# Mutating a minibinder against a family 25 carbohydrate-binding domain

The surface covered by this 72-residue minibinder consisted of a short helical stretch, several strand residues and the neighboring loops of a family 25 carbohydrate-binding domain from Bacillota. It offered leucines, aromatic rings and polar groups, which the binder faced with two helices.

Target sequence: MEIASQLGTESVGGTTKKKTSTKGTAKQSSLVGGVSVSPLPLTAGETLTVKYNGLLASSGADQVYLHAGFGHGSWREIRDIPMQNEKPGVWKATVPLDPKEDSRLNFCFKDRANNWDNNYGLNWSLEIHNGQVARF

Starting binder sequence: NEFAADDAAMSPEEKARTLKYLRRLLRDQEEHLREFLERVGGGGFSFSELEQYVNRKMHIRSLRERIEILLQ

Predicted complex (target, then binder):
């Protein structure tokens, strides 16, 4: 099982500075709800890996989809990416990031039966860095 | 194997596997709700906690309904 267990990593989003974070930059990070993402921070034009061992996986789903879209509010370009089962209870997908994207990656998970793990309505949302966009 | 195909007849084996999964998911969701309520305690909900509570209740209701449909 390769899922980092959590919390101590932190919130998302590089809080950052020098390479985008002052906190000892994590190239991968555990998020709440059994999710980990690599690399962080997200960079437009690159590909990230999402791993998932949360509610659907621990309950025994036989397929999990990563439901993802881009935007600061409404989700654009929504996709359901079938995840690969790396080992029991651990699911993985890769997400290419459009080189022009400068908003956020938003995502949640569903199984074949349309049961959702949407982080209890919060979803997961990560900033995408694109070039020299100033951070505040 | 096809899971939850909307219009296709589900084989008895698929139905049994689906019911087993949905029942386990329902129990896990109910357990998560109980744990959430214990963490919030009696002090009332923040707005975020209220949204999470409502979302959990909606997922549980939806899941019970799906199980009922399969048991028909």
């Amino acid at each position: 099982m390769e899922i980092a267990s959590q919390l101590g990593t932190e919130s998302v989003g590089g809080t950052t500075k020098k390479k985008t974070s002052t906190k000892g930059t994590a190239k991968q990070s555990s998020l709440v709800g059994g999710v980990s993402v690599s690399p962080l921070p997200l960079t437009a034009g690159e590909t990230l890996t999402v791993k998932y061992n949360g509610l659907l996986a621990s309950s025994g789903a036989d397929q999990v989809y990563l439901h993802a879209g881009f935007g600061h509010g409404s989700w654009r370009e929504i996709r359901d990416i079938p995840m690969q089962n790396e080992k029991p209870g651990v699911w993985k997908a890769t997400v290419p990031l459009d080189p022009k994207e400068d908003s956020r990656l938003n995502f949640c998970f569903k199984d074949r039966a349309n049961n959702w793990d949407n982080n209890y309505g919060l979803n997961w949302s990560l900033e995408i860095h694109n070039g020299q966009v100033a951070r505040f | 194997n096809e899971f939850a195909a909307d219009d296709a007849a589900m084989s008895p084996e698929e139905k049994a596997r689906t019911l087993k999964y949905l029942r386990r998911l329902l129990r896990d969701q109910e357990e998560h709700l109980r744990e959430f309520l214990e963490r919030v305690g009696g002090g009332g909900f923040s707005f975020s906690e209220l949204e999470q509570y409502v979302n959990r209740k909606m997922h549980i209701r939806s899941l019970r309904e799906r199980i009922e449909i399969l048991l028909q």

All structures and changes in binding described here were computed from predicted interfaces rather than measured. Each variant added one binder mutation to the working design, the best design so far, and was compared with it.

## R24F

In the binder's first helix, R24 lay against target S59 and hydrogen-bonded to the backbone of S58. Its replacement with phenylalanine was computed to be strongly unfavorable. No reliable binding arrangement emerged, perhaps because a rigid, nonpolar ring suited this polar edge poorly. The starting sequence remained the working design.

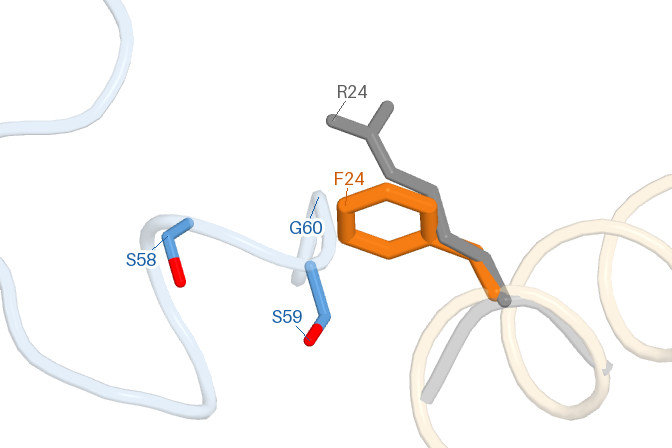
R24F laid onto the earlier pose near target S58, S59 and G60, with the old side chain gray, the new one orange and target residues blue. The close-ups each come from a single predicted structure, whose polar contacts are dashed; the discussion ignores those that don't recur across predictions.

## Y21E

Binder Y21, a turn earlier, rested against target S59, G60, A61 and D111 and formed a hydrogen bond with D111. With glutamate there, predicted affinity fell sharply. The complex could not be modelled with confidence, and tyrosine was retained. Losing the ring and bringing a negative charge near D111 may both have contributed.

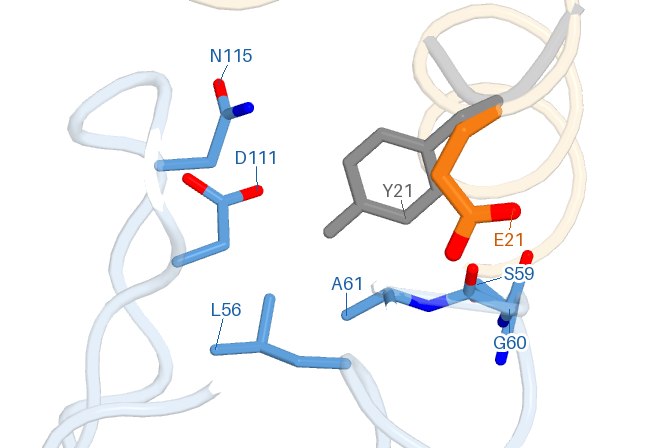
Y21E laid onto the earlier pose beside target S59, G60, A61 and D111.

## H59T

In the binder's second helix, threonine replaced H59, which contacted target W116. The predicted effect was strongly negative. The binder's placement became uncertain, and the mutation was dropped. A short, branched side chain probably could not reproduce the fit of histidine against the tryptophan ring.

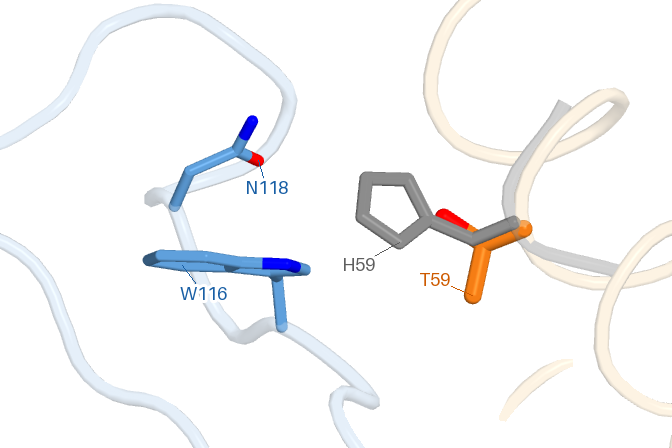
H59T superimposed on the earlier pose, with target W116 and N118.

## L22F

L22, in the binder's first helix, only grazed target N115. The phenylalanine variant was predicted to bind far more weakly and was set aside. It yielded no dependable pose. The slight original contact did not explain so large a loss, although the bulkier ring might have disturbed nearby packing.

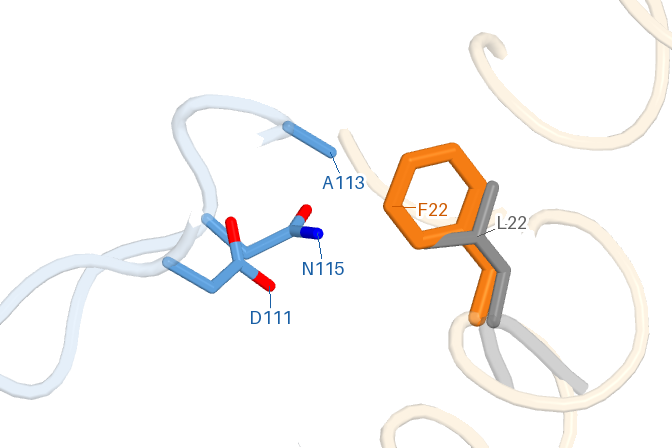
L22F laid onto the earlier pose near target D111, A113 and N115.

## L25D

Binder L25 sat among target L55, L56, S59 and N115. Mutation of this first-helix residue to aspartate was computed to be highly unfavorable, so leucine stayed. New contacts could not be assigned reliably, but burying a charge beside the target's leucines would probably be costly.

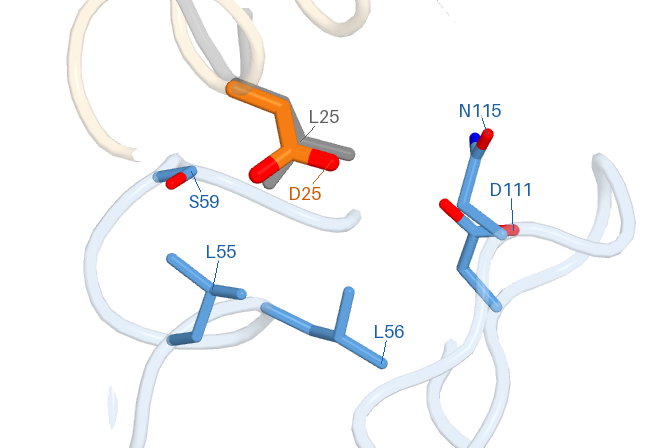
L25D overlaid on the earlier pose among target L55, L56, S59 and N115.

## N55Y

Tyrosine replaced N55, which lay against target Y120 from the binder's second helix. Predicted affinity was essentially unchanged. The new ring touched target Y120 and G121, and the pose shifted. The broader contact apparently offered no net advantage, and the mutation was not kept.

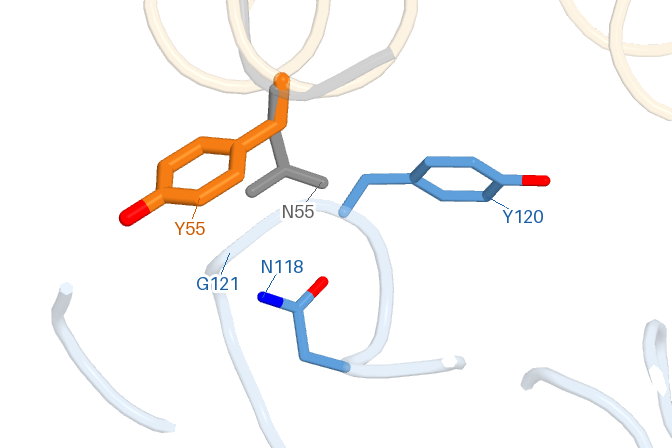
N55Y beside target N118, Y120 and G121.

## Y21M

Methionine was substituted for binder Y21, whose ring covered target S59 through A61 and whose hydroxyl bonded to D111. The predicted effect was large and negative. No trustworthy complex resulted, and Y21 stayed. Together with Y21E, this suggested a need for tyrosine's ring, its hydroxyl or both, since even an uncharged replacement fared poorly.

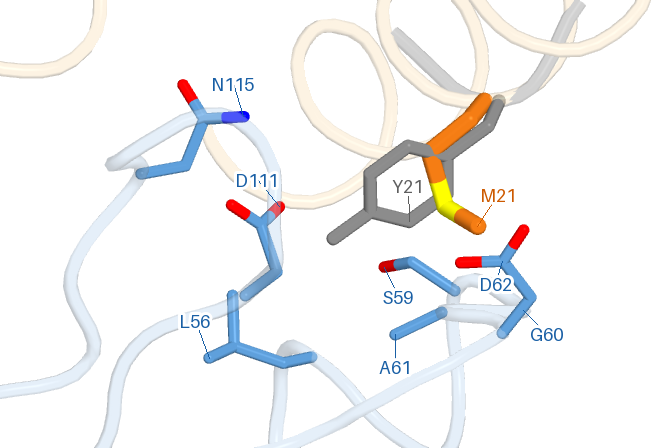
Y21M laid onto the earlier pose near target S59, G60, A61 and D111.

## H59W

Binder H59, the neighbor of target W116, was changed to tryptophan. Predicted affinity fell steeply, and histidine was retained. The variant's pose was unreliable. With both threonine and a larger aromatic residue disfavored, the site seemed to depend on histidine's particular size or polarity.

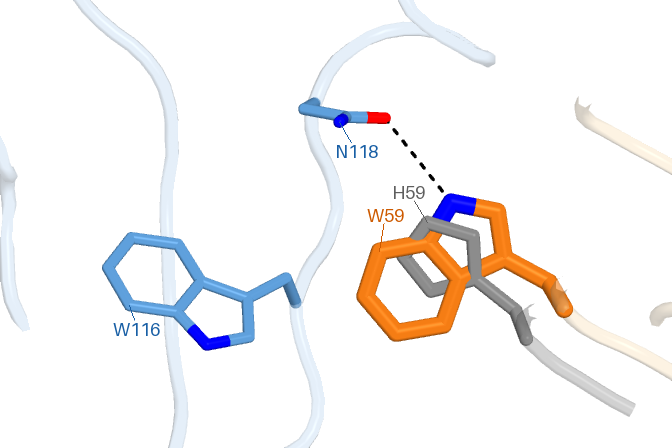
H59W with target W116 and N118.

## R66K

Late in the binder's second helix, R66 hydrogen-bonded to target N115 and to the backbone of A113 and N114. The lysine variant was predicted to bind much more tightly and became the working design. K66 kept the same hydrogen-bond partners, so their identity did not explain the gain. Its shorter side chain and compact charged tip may have fitted among them with less strain.

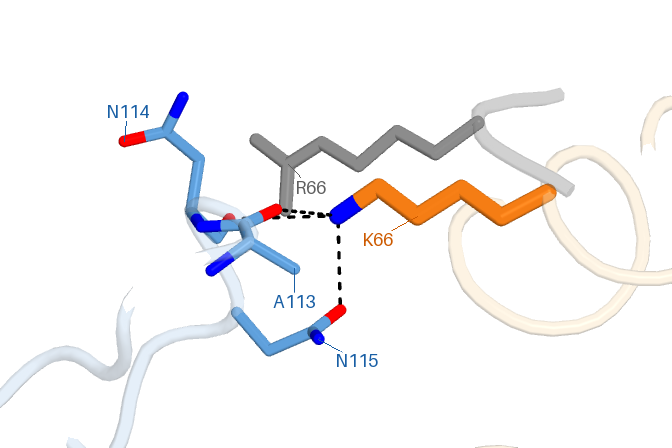
R66K beside target A113, N114 and N115.

## K66E

Binder K66, bonded to target A113, N114 and N115, was next mutated to glutamate. This change was computed to be very unfavorable, and lysine stayed. No convincing pose was found. Glutamate reverses the charge and cannot normally donate hydrogen bonds to backbone carbonyls, a likely disadvantage relative to both lysine and arginine.

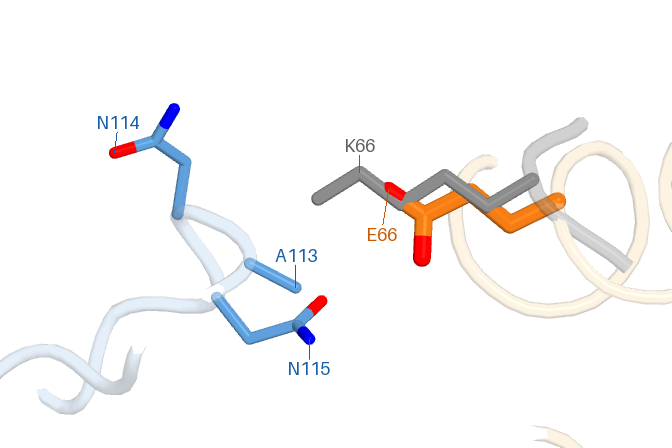
K66E beside target A113, N114 and N115.

## L25H

Histidine took the place of binder L25 amid target L55, L56, S59 and N115. The variant was predicted to bind much more weakly and was discarded. Its position on the target was uncertain. A flat, polar ring was probably a poor substitute for leucine on this partly hydrophobic patch.

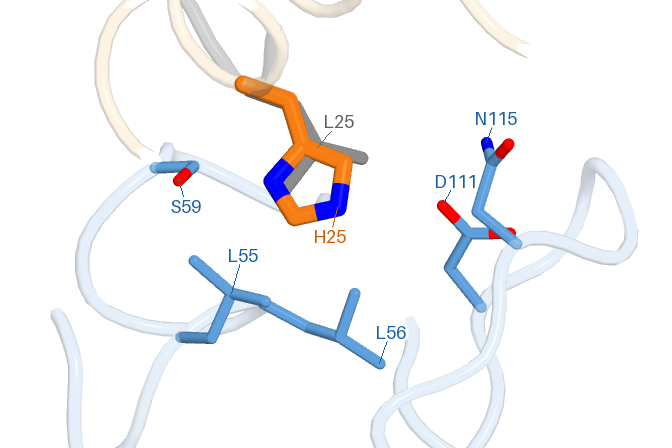
L25H laid onto the earlier pose among target L55, L56, S59 and N115.

## R61A

R61, in the binder's second helix, had no persistent contact with the target. Shortening it to alanine had a roughly neutral predicted effect. Alanine likewise found no regular partner, consistent with a position outside the interface, and the working design kept arginine.

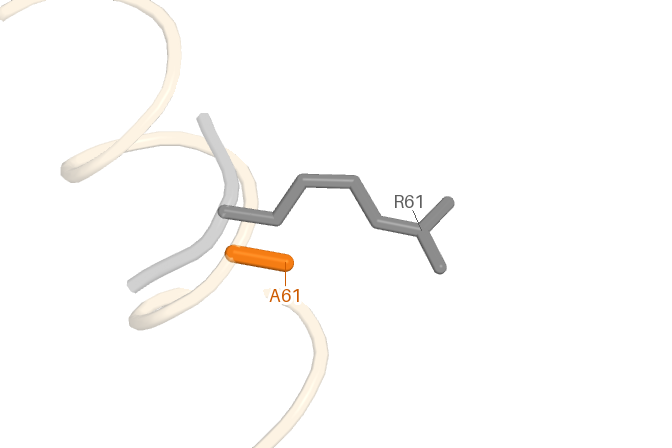
R61A, with no target residue close enough to be drawn.

## L63T

Threonine replaced binder L63, a second-helix residue that only brushed target N115. Predicted affinity rose, and L63T joined R66K in the working design. T63 touched N115 just as lightly, leaving the gain unexplained by contacts. A smaller, more polar residue may have suited the rim of the interface.

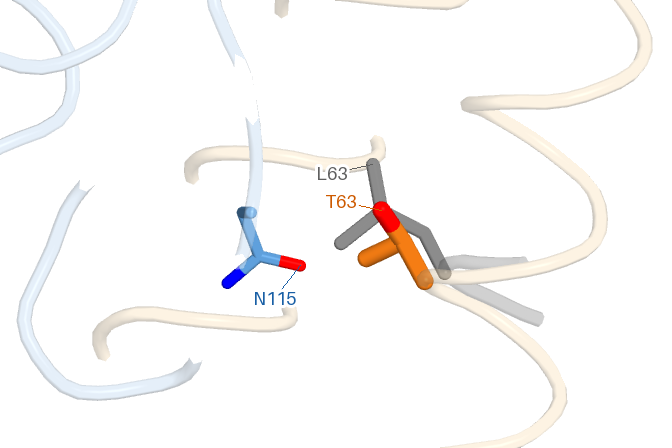
L63T near target N115.

## E2N

E2, in a loop at the binder's amino terminus, made no lasting target contact. Mutation to asparagine left predicted affinity about the same and was not carried forward. N2 also stayed clear of the target, suggesting that this charge mattered little.

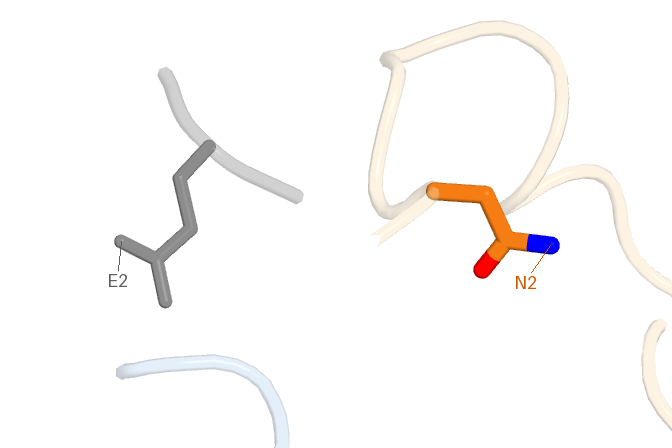
E2N with the old binder laid onto the new pose and no target residue near enough to be drawn.

## N55Q

Binder N55, which touched target Y120 and G121 in the working design, was lengthened to glutamine. The mutation was computed to be about neutral and was not adopted. Q55 kept those contacts and hydrogen-bonded to target N118. The pose shifted, and binder H59 lost contact with target W116, while binder R24 recovered a bond to the target's S58 backbone that the working design lacked. These gains and losses may have cancelled.

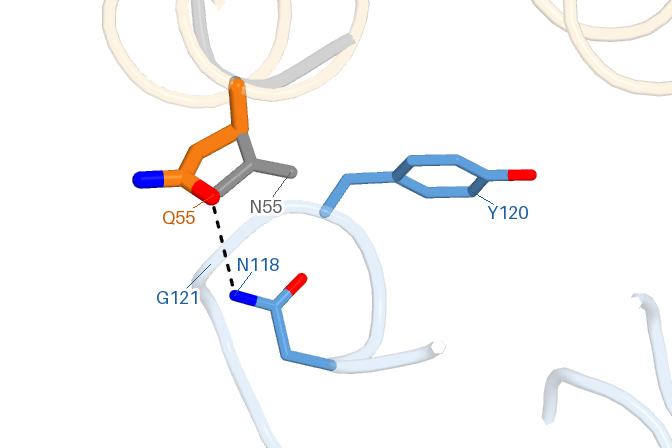
N55Q with target N118, Y120 and G121.

## L25R

Arginine was introduced at binder L25, which nestled against target L55, L56, S59 and N115. The predicted effect was severely negative, and leucine again stayed. The complex had no dependable geometry. Acidic, basic and polar aromatic replacements had all fared poorly, pointing to a need for nonpolar packing here.

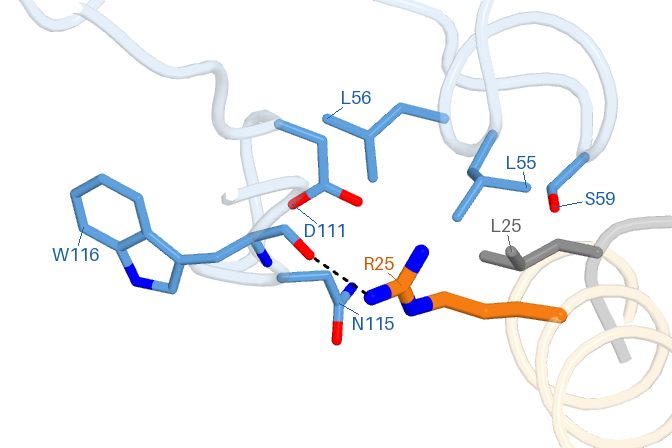
L25R among target L55, L56, S59, D111 and N115.

## H32Y

H32, in the binder's first helix, touched target L55 and hydrogen-bonded to Y120. The tyrosine variant was predicted to bind about as tightly as the working design, which kept histidine. Y32 preserved the L55 contact without the Y120 bond, while binder R24 regained its bond to the target's S58 backbone. The Y120 bond was perhaps dispensable, or its loss was offset.

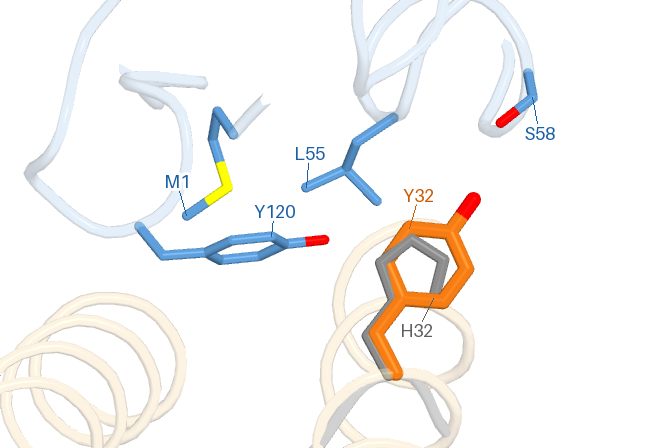
H32Y near target L55, S58 and Y120.

## The resulting design and the target's preferences

The best design overall carried R66K and L63T. It had a confidently modelled interface and was predicted to bind far more tightly than the start.

Final binder sequence: NEFAADDAAMSPEEKARTLKYLRRLLRDQEEHLREFLERVGGGGFSFSELEQYVNRKMHIRSTREKIEILLQ

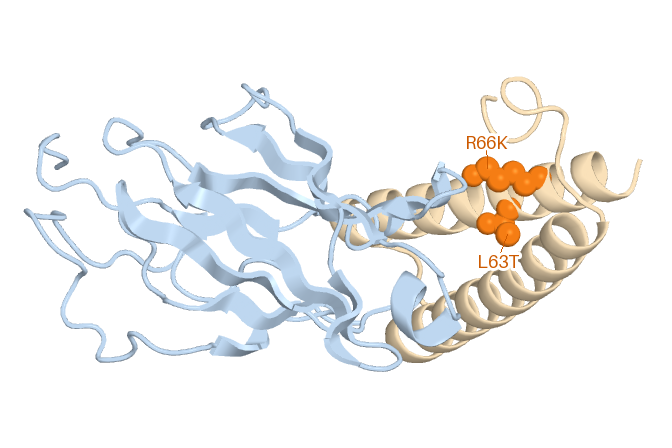
The whole final complex, with the target pale blue, the binder pale orange and the side chains that differ from the start as orange spheres.

On the binder's first helix, the predictions favored nonpolar leucine at 25 against target L55 and L56, tyrosine at 21 for packing and hydrogen bonding to target D111, and arginine at 24 beside target S59. On the second helix, they favored histidine at 59 against target W116, threonine over leucine at 63, and especially lysine at 66 as a donor to the target's A113 to N115 segment. Binder D28 bonded to target S59, and binder Q52 and R56 touched target Y120, but their importance was untested.

The mutations tried at binder positions 2, 32, 55 and 61 made little predicted difference, even where they added contacts. The predictions argued against polar or charged residues at 25, phenylalanine at 22 or 24, a negative charge at 66, and giving up the particular rings of Y21 and H59.